User: The target is the Clp protease adapter protein ClpS: MAVVATEQQIAQDPAQTKLRPAKLWHVILLDDDDHTYDYVIEMLMELFAHSMETAFKMAQEVDNDGRVIVDTTTLERAELKRDQIHAYGRDWRLERSKGSMSARIEPTP

The starting binder is this nanobody: QVQLQESGGGLVQPGGSLRLSCAASGFTLDSYFMSWVRQAPGEGREWVSSIVPGGGITYYADSVKGRFTIARDNVKNTLYLLMDSLKSDDTAVYYCARLVDMKEGFSWGQGTQVTVSS

Structure prediction before any mutation:
Amino acid sequence: MAVVATEQQIAQDPAQTKLRPAKLWHVILLDDDDHTYDYVIEMLMELFAHSMETAFKMAQEVDNDGRVIVDTTTLERAELKRDQIHAYGRDWRLERSKGSMSARIEPTP
Amino acid sequence: QVQLQESGGGLVQPGGSLRLSCAASGFTLDSYFMSWVRQAPGEGREWVSSIVPGGGITYYADSVKGRFTIARDNVKNTLYLLMDSLKSDDTAVYYCARLVDMKEGFSWGQGTQVTVSS
């Protein structure tokens, strides 16, 4: 964890005398009718290493609320995870499923 | 026609045990990700336990880990939840489910009531 209001972690550049907290981004999964709970749970466990319990709760949240934050991380990692969601593929359990679920990234407040 | 019928619930004292059963017809249990889910009055649904196709891996919610066991009998095409060391917080209607469509939620049964009270 970076740091540091109180900790001695000294980095790097002469232009900065203390570390700034990393700007973090939410990865947000968006609901649709073309994917099952099984699909969402399997994807979240595989892409984000979430436990079965966490993945189930996130699947319930996206189902109930239309969206769920599935990770909060650096911009570059958030972009990678969004792209991995977009590449995960259709839900083979549903004939109507034609492709991946949708995700967005948003900066933390 | 896919059907799931839960049974084995009842009234039990804290520390007691129950075995829930879920008889399946119209499909082979072993081929699907099967789950137990519970719902207390006025509460949302809570995931309890799952077993993968083929039965090699089981998962449990933290609230039941070490006390509950999910099992499958492929000859009888029946799913079980063996519940030990029951607590009042385990009071709920218990459903078995194939979780293949988020929009449909629970299984095709009415569930089975488990009540843990002194």

Where does it sit?

Expert: All the structures here are computed, so every effect on binding is a prediction, not a measurement. Numbering runs sequentially along each chain, without an antibody scheme.

The nanobody covers a helical face of ClpS and nearby loops. Its Trp47, Tyr59 and Leu99 lie on a hydrophobic patch formed by target Met45, Met52 and Phe56, while CDR3 reaches target Thr36, Tyr37 and Asp38. Each step modifies the running best and is compared with it.

User: What do V100L, D101R and K103G do in CDR3?

Expert: They give a predicted loss. Position 100 trades its backbone hydrogen bond to target Asp38 for one with Tyr37, and Gly103 bonds to target Asp63. Asp101 has no steady contact, whereas Arg101 lies against target Thr36, Leu94 and the like-charged Arg96. These mixed changes do not single out a cause.

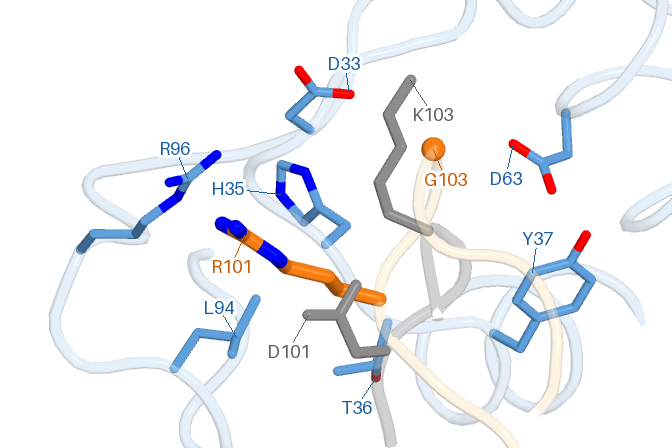
K103G and D101R near target Asp63 and Arg96, with old side chains gray, new ones orange and target residues blue. Dashes in these pictures mark polar contacts in a single prediction; the text follows the consensus of the predictions, so the two can differ.

User: What about F33R in CDR1 with Y59I in CDR2?

Expert: The calculation strongly disfavors the pair. Phe33 rests on target Asp38, and Tyr59 on target Met45 and Met52. The variant has no reliable pose, so poorer coverage of the methionines is only a possible cause.

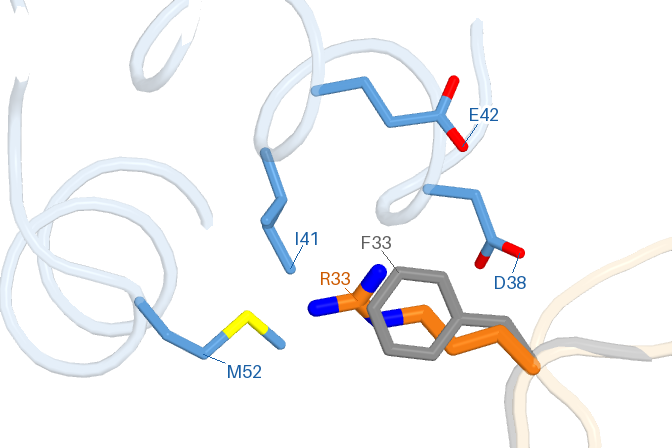
F33R laid onto the earlier pose, near target Asp38 and Met52.

User: And F33Y with M102R?

Expert: This step is predicted to impair binding. It adds a hydroxyl to the ring beside target Asp38 and puts a charge where Met102 in CDR3 meets target Tyr37. That charge may be costly to bury, but the new contacts are uncertain.

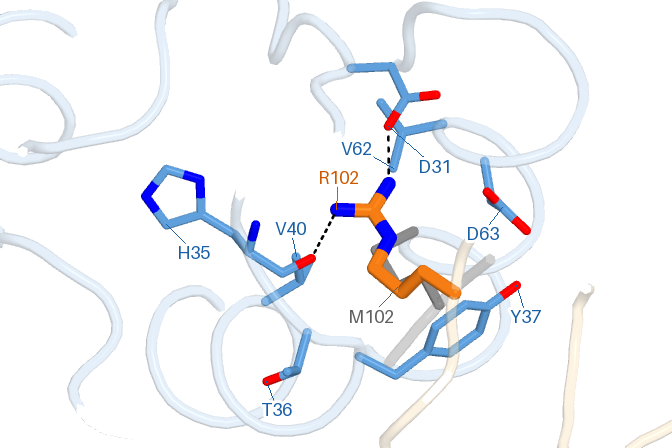
M102R near target Tyr37, Val40 and Asp63.

User: How do L99I and K103L in CDR3 fare?

Expert: The result is a predicted loss. Leu99 contacts target Phe56, and Lys103 grazes target Asp31 and Asp33. Altered branching or a hydrophobic side chain near those acids could matter, though the variant cannot be placed with confidence.

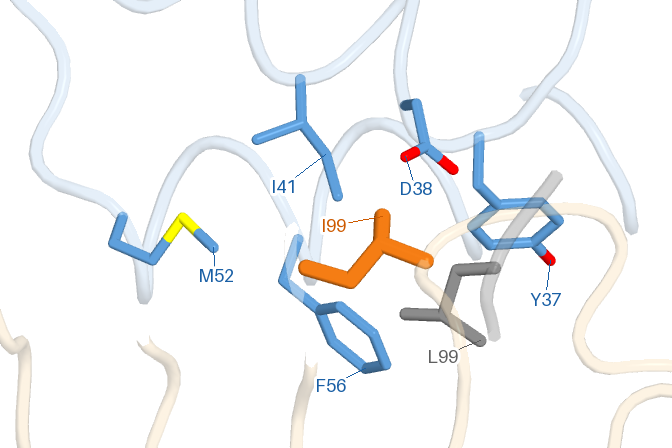
L99I near target Tyr37 and Phe56.

User: What happens with F33L and V100L?

Expert: They bring a large predicted gain and become the running best. Leu33 lies against target Met52, whereas Phe33 meets target Asp38. Leu100 keeps valine's contact with target Thr36 and its backbone bond to Asp38, but leaves Arg93. Leucine may fit more easily than a ring at position 33, although neither substitution can be credited alone.

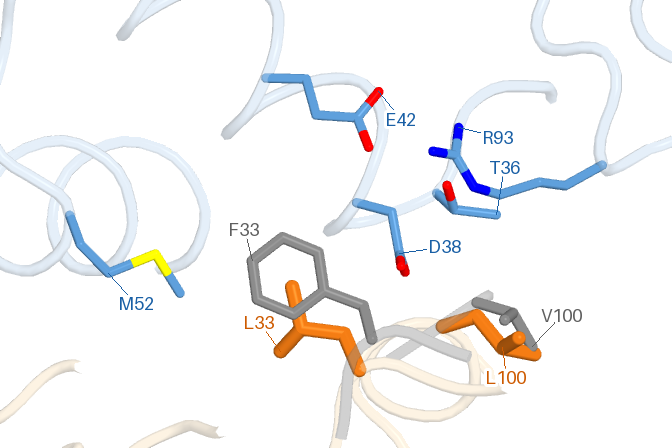
V100L and F33L near target Thr36, Asp38 and Met52.

User: What about D101E and F106I in CDR3?

Expert: The predicted loss is large. Neither position holds a steady target contact before or after, but Leu100 loses its backbone bond to target Asp38. This suggests an indirect effect on the shape of the loop.

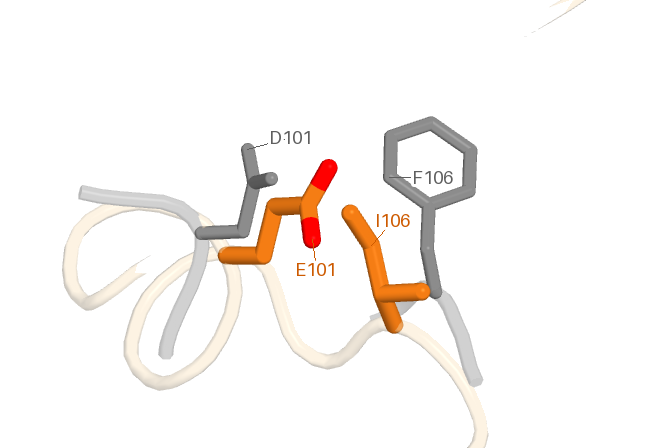
D101E and F106I, with no target residue close enough to draw.

User: And M102L with F106I?

Expert: This pair is favored by the calculation and carried forward. Met102 contacts target Tyr37 and Phe56, while Leu102, in a shifted pose, meets target Tyr37, Val40 and Asp63 and bonds backbone to backbone with His35. Ile106 reaches target Tyr37 and Gln60, whereas Phe106 has no steady partner.

Leu100 now bonds to the backbone of target Tyr37, Leu33 meets target Asp38, and Asp101 meets target Thr36. Framework Arg45 and Asp62 lose their hydrogen bonds to the target. A better seating of CDR3 around Tyr37 may more than repay those losses.

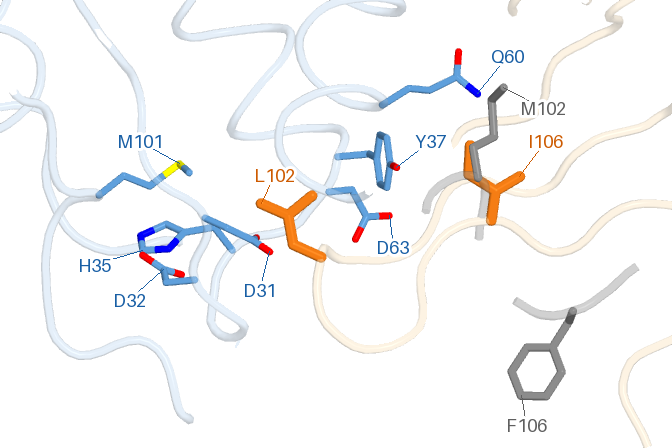
M102L and F106I near target His35, Tyr37 and Gln60, with the old binder laid onto the new pose.

User: What do S35R, S50T and L102V do?

Expert: They are predicted to impair binding severely. Ser35 in CDR1 and Ser50 in CDR2 only brush target Phe56 and Met52, respectively. No dependable pose emerges, but arginine may crowd the interface, and valine may fall short of the contacts Leu102 makes.

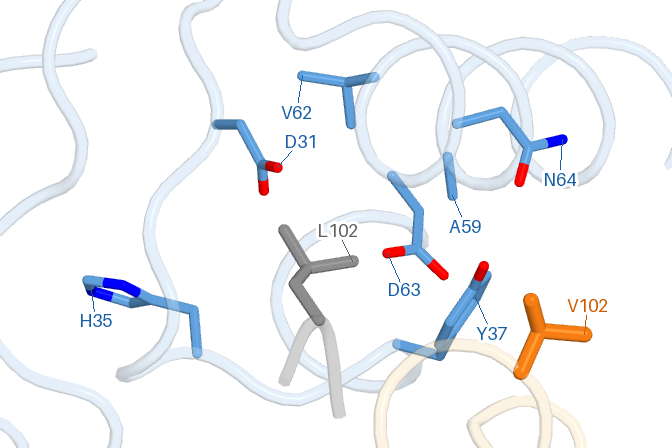
L102V laid onto the earlier pose, near target His35, Tyr37 and Asp63.

User: How about L33R, L102R and G105V?

Expert: This step is strongly disfavored by the calculation. Two leucines that contact the target become charged, and Gly105 in CDR3, which skims target Tyr37 and Asp63, gains a side chain. The new arrangement is unresolved, but nearby target acids seem insufficient to make these arginines welcome.

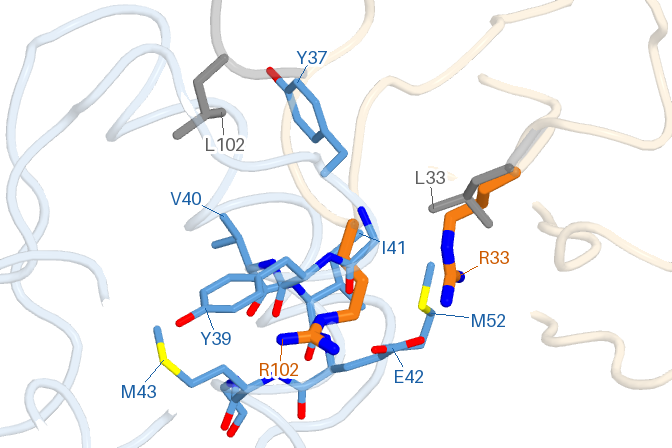
L102R and L33R laid onto the earlier pose, near target Tyr37, Asp38 and Val40.

User: What follows from G54H, D101R and K103G?

Expert: A large predicted loss follows. In the running best, Asp101 forms a salt bridge with target Arg96. Arg101 bridges to target Asp33 instead, while bringing like charge near Arg96. Gly103 exchanges lysine's contact with target Asp33 for a backbone bond to Asp63, and binder Leu33 moves from target Asp38 to Met52. Position 54 in CDR2 has no steady contact either way, so the size of the loss is not readily explained.

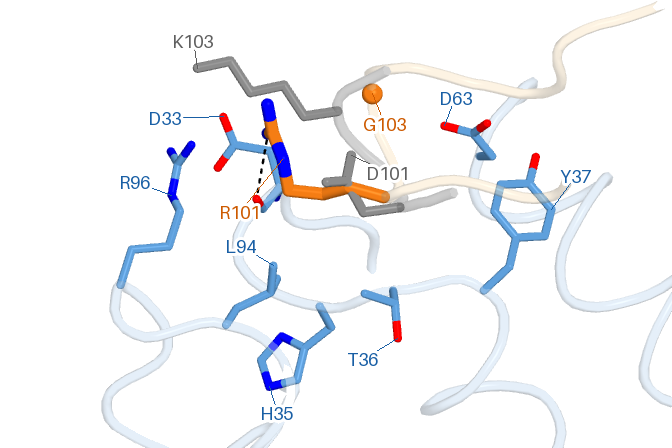
D101R and K103G near target Asp33, Asp63 and Arg96.

User: And L29V, P53R and L100G?

Expert: They are predicted to improve binding, making this the running best. Pro53 in CDR2 hardly reaches target Asp38, whereas Arg53 forms a salt bridge with it and lies against target Arg93 despite their like charges. Gly100 keeps the backbone bond to target Tyr37, position 29 in CDR1 still lacks a steady contact, and Leu102 loses target Val40. The salt bridge is the likeliest contributor, though it is not isolated.

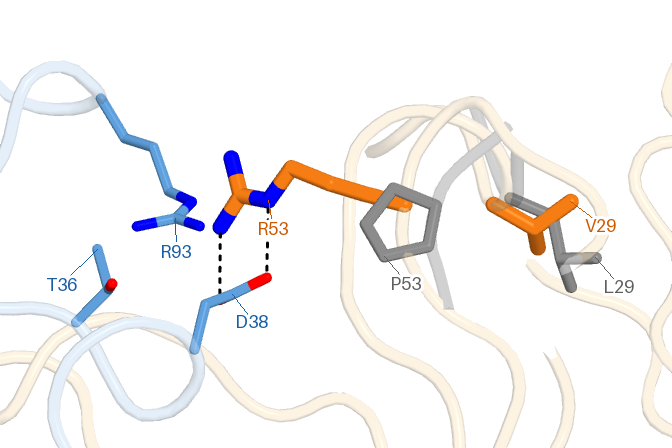
P53R and L29V, with target Thr36, Asp38 and Arg93.

User: What about S35K with G100E?

Expert: The calculation disfavors them heavily and gives no trustworthy pose. Long, charged side chains replace a serine near target Phe56 and a glycine bonded to target Tyr37. Lysine may fit poorly beside the aromatic ring, though glutamate's share in the loss is unknown.

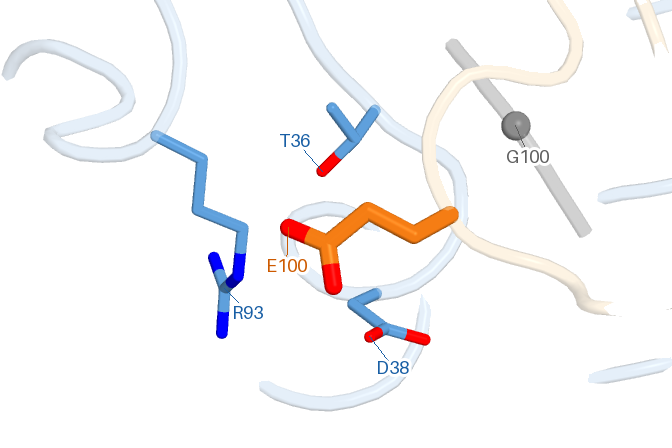
G100E near target Thr36, Asp38 and Arg93.

User: How do L33V and S35D fare in CDR1?

Expert: They produce a large predicted loss. Valine shortens the side chain resting on target Asp38, and aspartate puts a charge near target Phe56. Burying that charge could be costly, although the variant's contacts cannot be assigned.

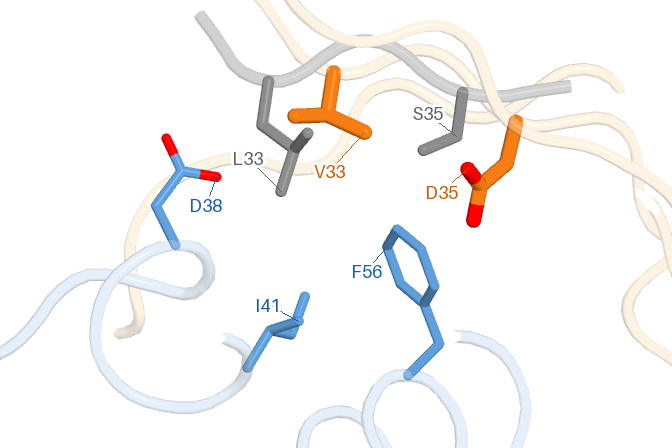
L33V and S35D near target Asp38, Ile41 and Phe56.

User: And L33D with L99Y?

Expert: Binding is predicted to suffer greatly. An acid replaces the leucine beside target Asp38, and a larger ring replaces the leucine against target Tyr37 and Phe56. Repulsion and crowding are reasonable guesses, with no settled pose to check them against.

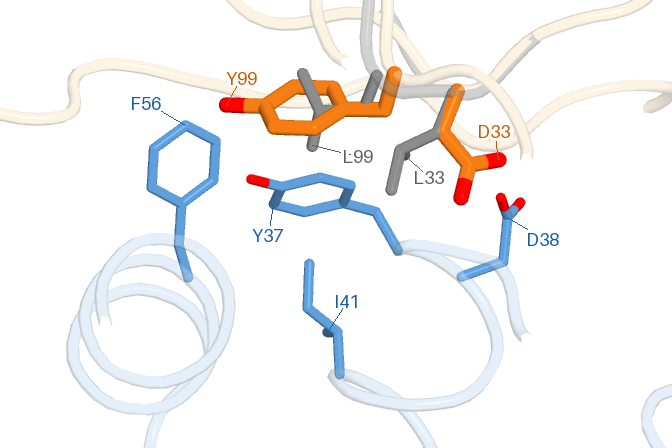
L99Y and L33D laid onto the earlier pose, near target Tyr37, Asp38 and Phe56.

User: What do L33M, G100L and D101R do?

Expert: Predicted binding is about the same, so the running best stays. Met33 keeps the contact with target Asp38, and Leu100 the backbone bond to target Tyr37. Arg101 gives up the salt bridge to target Arg96, but touches Leu94 and bonds to the backbone of target Asp33. Leu102 also gains target Val40 and Val62, so the changes may offset one another.

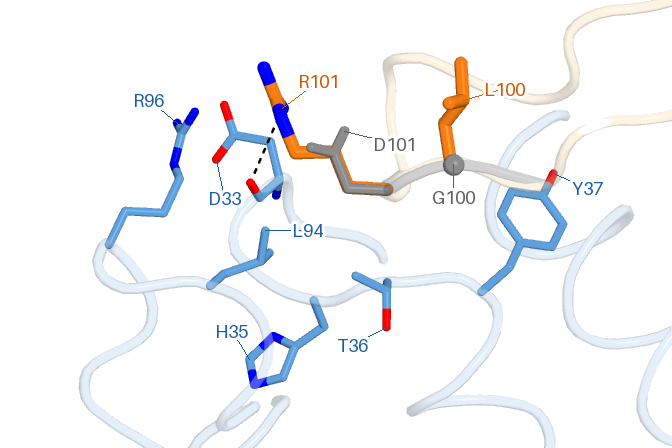
D101R and G100L near target Asp33, Tyr37 and Arg96.

User: What about R53H and Y59W in CDR2?

Expert: The calculation disfavors them. His53 hydrogen-bonds to target Asp38 and touches Trp92 and Arg93, but lacks arginine's salt bridge. Trp59 covers the same two target methionines as tyrosine, which points to the missing charge pair as the likelier cause.

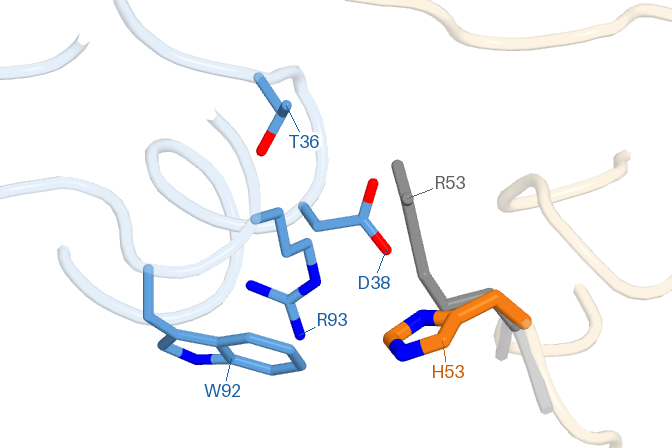
R53H near target Asp38, Trp92 and Arg93.

User: And D101R with K103G alone?

Expert: There is essentially no predicted change, and the pair is not kept. Position 101 switches its salt bridge from target Arg96 to target Asp33. Gly103 drops lysine's contact with that aspartate and bonds to target Asp63, while Leu102 regains target Val40. The earlier losses involving this pair may therefore reflect the accompanying V100L or G54H, or the different parent designs.

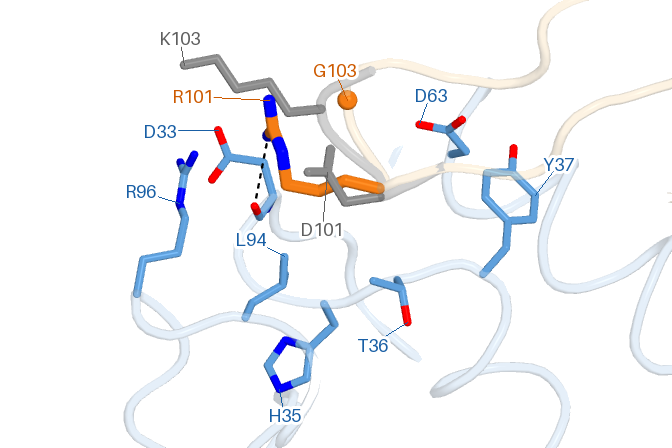
D101R and K103G near target Asp33, Asp63, Leu94 and Arg96.

User: How about L99W, L102I and G105Q in CDR3?

Expert: Together they give a large predicted loss. In the running best, Leu99 lies against target Tyr37 and Phe56, Leu102 lies against target Tyr37 and Asp63, and Gly105 just reaches the latter two. Two bulkier side chains and a change of branching may spoil the fit around Tyr37, but the variant's pose is too uncertain to tell.

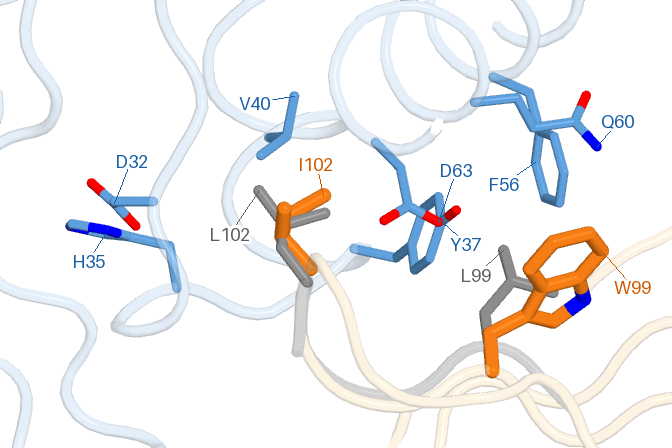
L102I and L99W near target His35, Tyr37, Phe56 and Asp63.

User: What happens with Y59W and G100D?

Expert: The calculation is roughly neutral, leaving the running best in place. Trp59 keeps target Met52 but loses Met45, Asp100 preserves the backbone bond to target Tyr37, and Leu102 picks up target Val40. Tolerance of tryptophan here supports the suspicion that R53H causes the earlier loss.

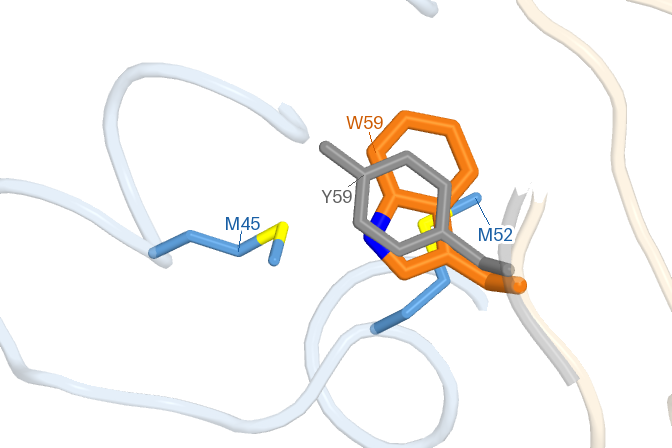
Y59W near target Met45 and Met52.

User: Which design is best overall?

Expert: The calculation favors this one: QVQLQESGGGLVQPGGSLRLSCAASGFTVDSYLMSWVRQAPGEGREWVSSIVRGGGITYYADSVKGRFTIARDNVKNTLYLLMDSLKSDDTAVYYCARLGDLKEGISWGQGTQVTVSS

It carries L29V, F33L, P53R, V100G, M102L and F106I, with a large predicted gain over the start and a confidently modeled interface.

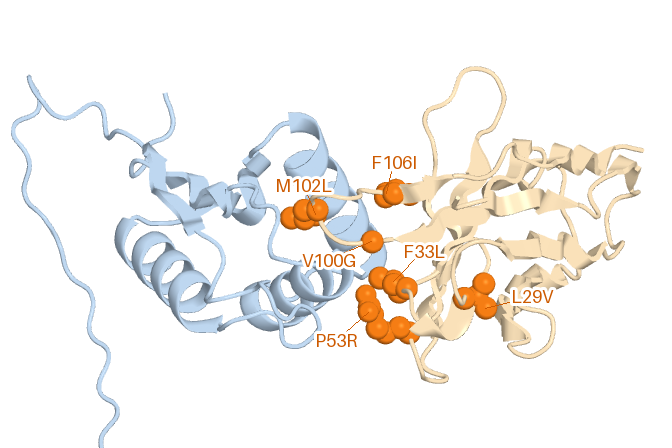
The final complex, with the target pale blue, the binder pale orange and the side chains that differ from the start as orange spheres.

User: What does ClpS want from a binder?

Expert: The predictions favor hydrophobic cover for target Met45, Met52 and Phe56, supplied by framework Val37 and Trp47 and an aromatic residue at binder position 59. Around target Tyr37 they favor medium-sized aliphatic side chains, namely Leu99, Leu102 and Ile106 in CDR3. That loop also bonds to the backbones of target His35 and Tyr37, and position 100 keeps its bond as glycine, leucine or aspartate.

Target Asp38 is best matched by a salt bridge from binder Arg53, with leucine or methionine at binder position 33 alongside. Binder Asp101 pairs with target Arg96, though an arginine reaching target Asp33 can be tolerated instead.

The predicted losses argue against charges at binder positions 33, 35 and 102, large rings at 99, beta-branched residues at 99 or 102, and added bulk at 105. Each of these appears only alongside other substitutions, so the warnings are inferences from combined effects.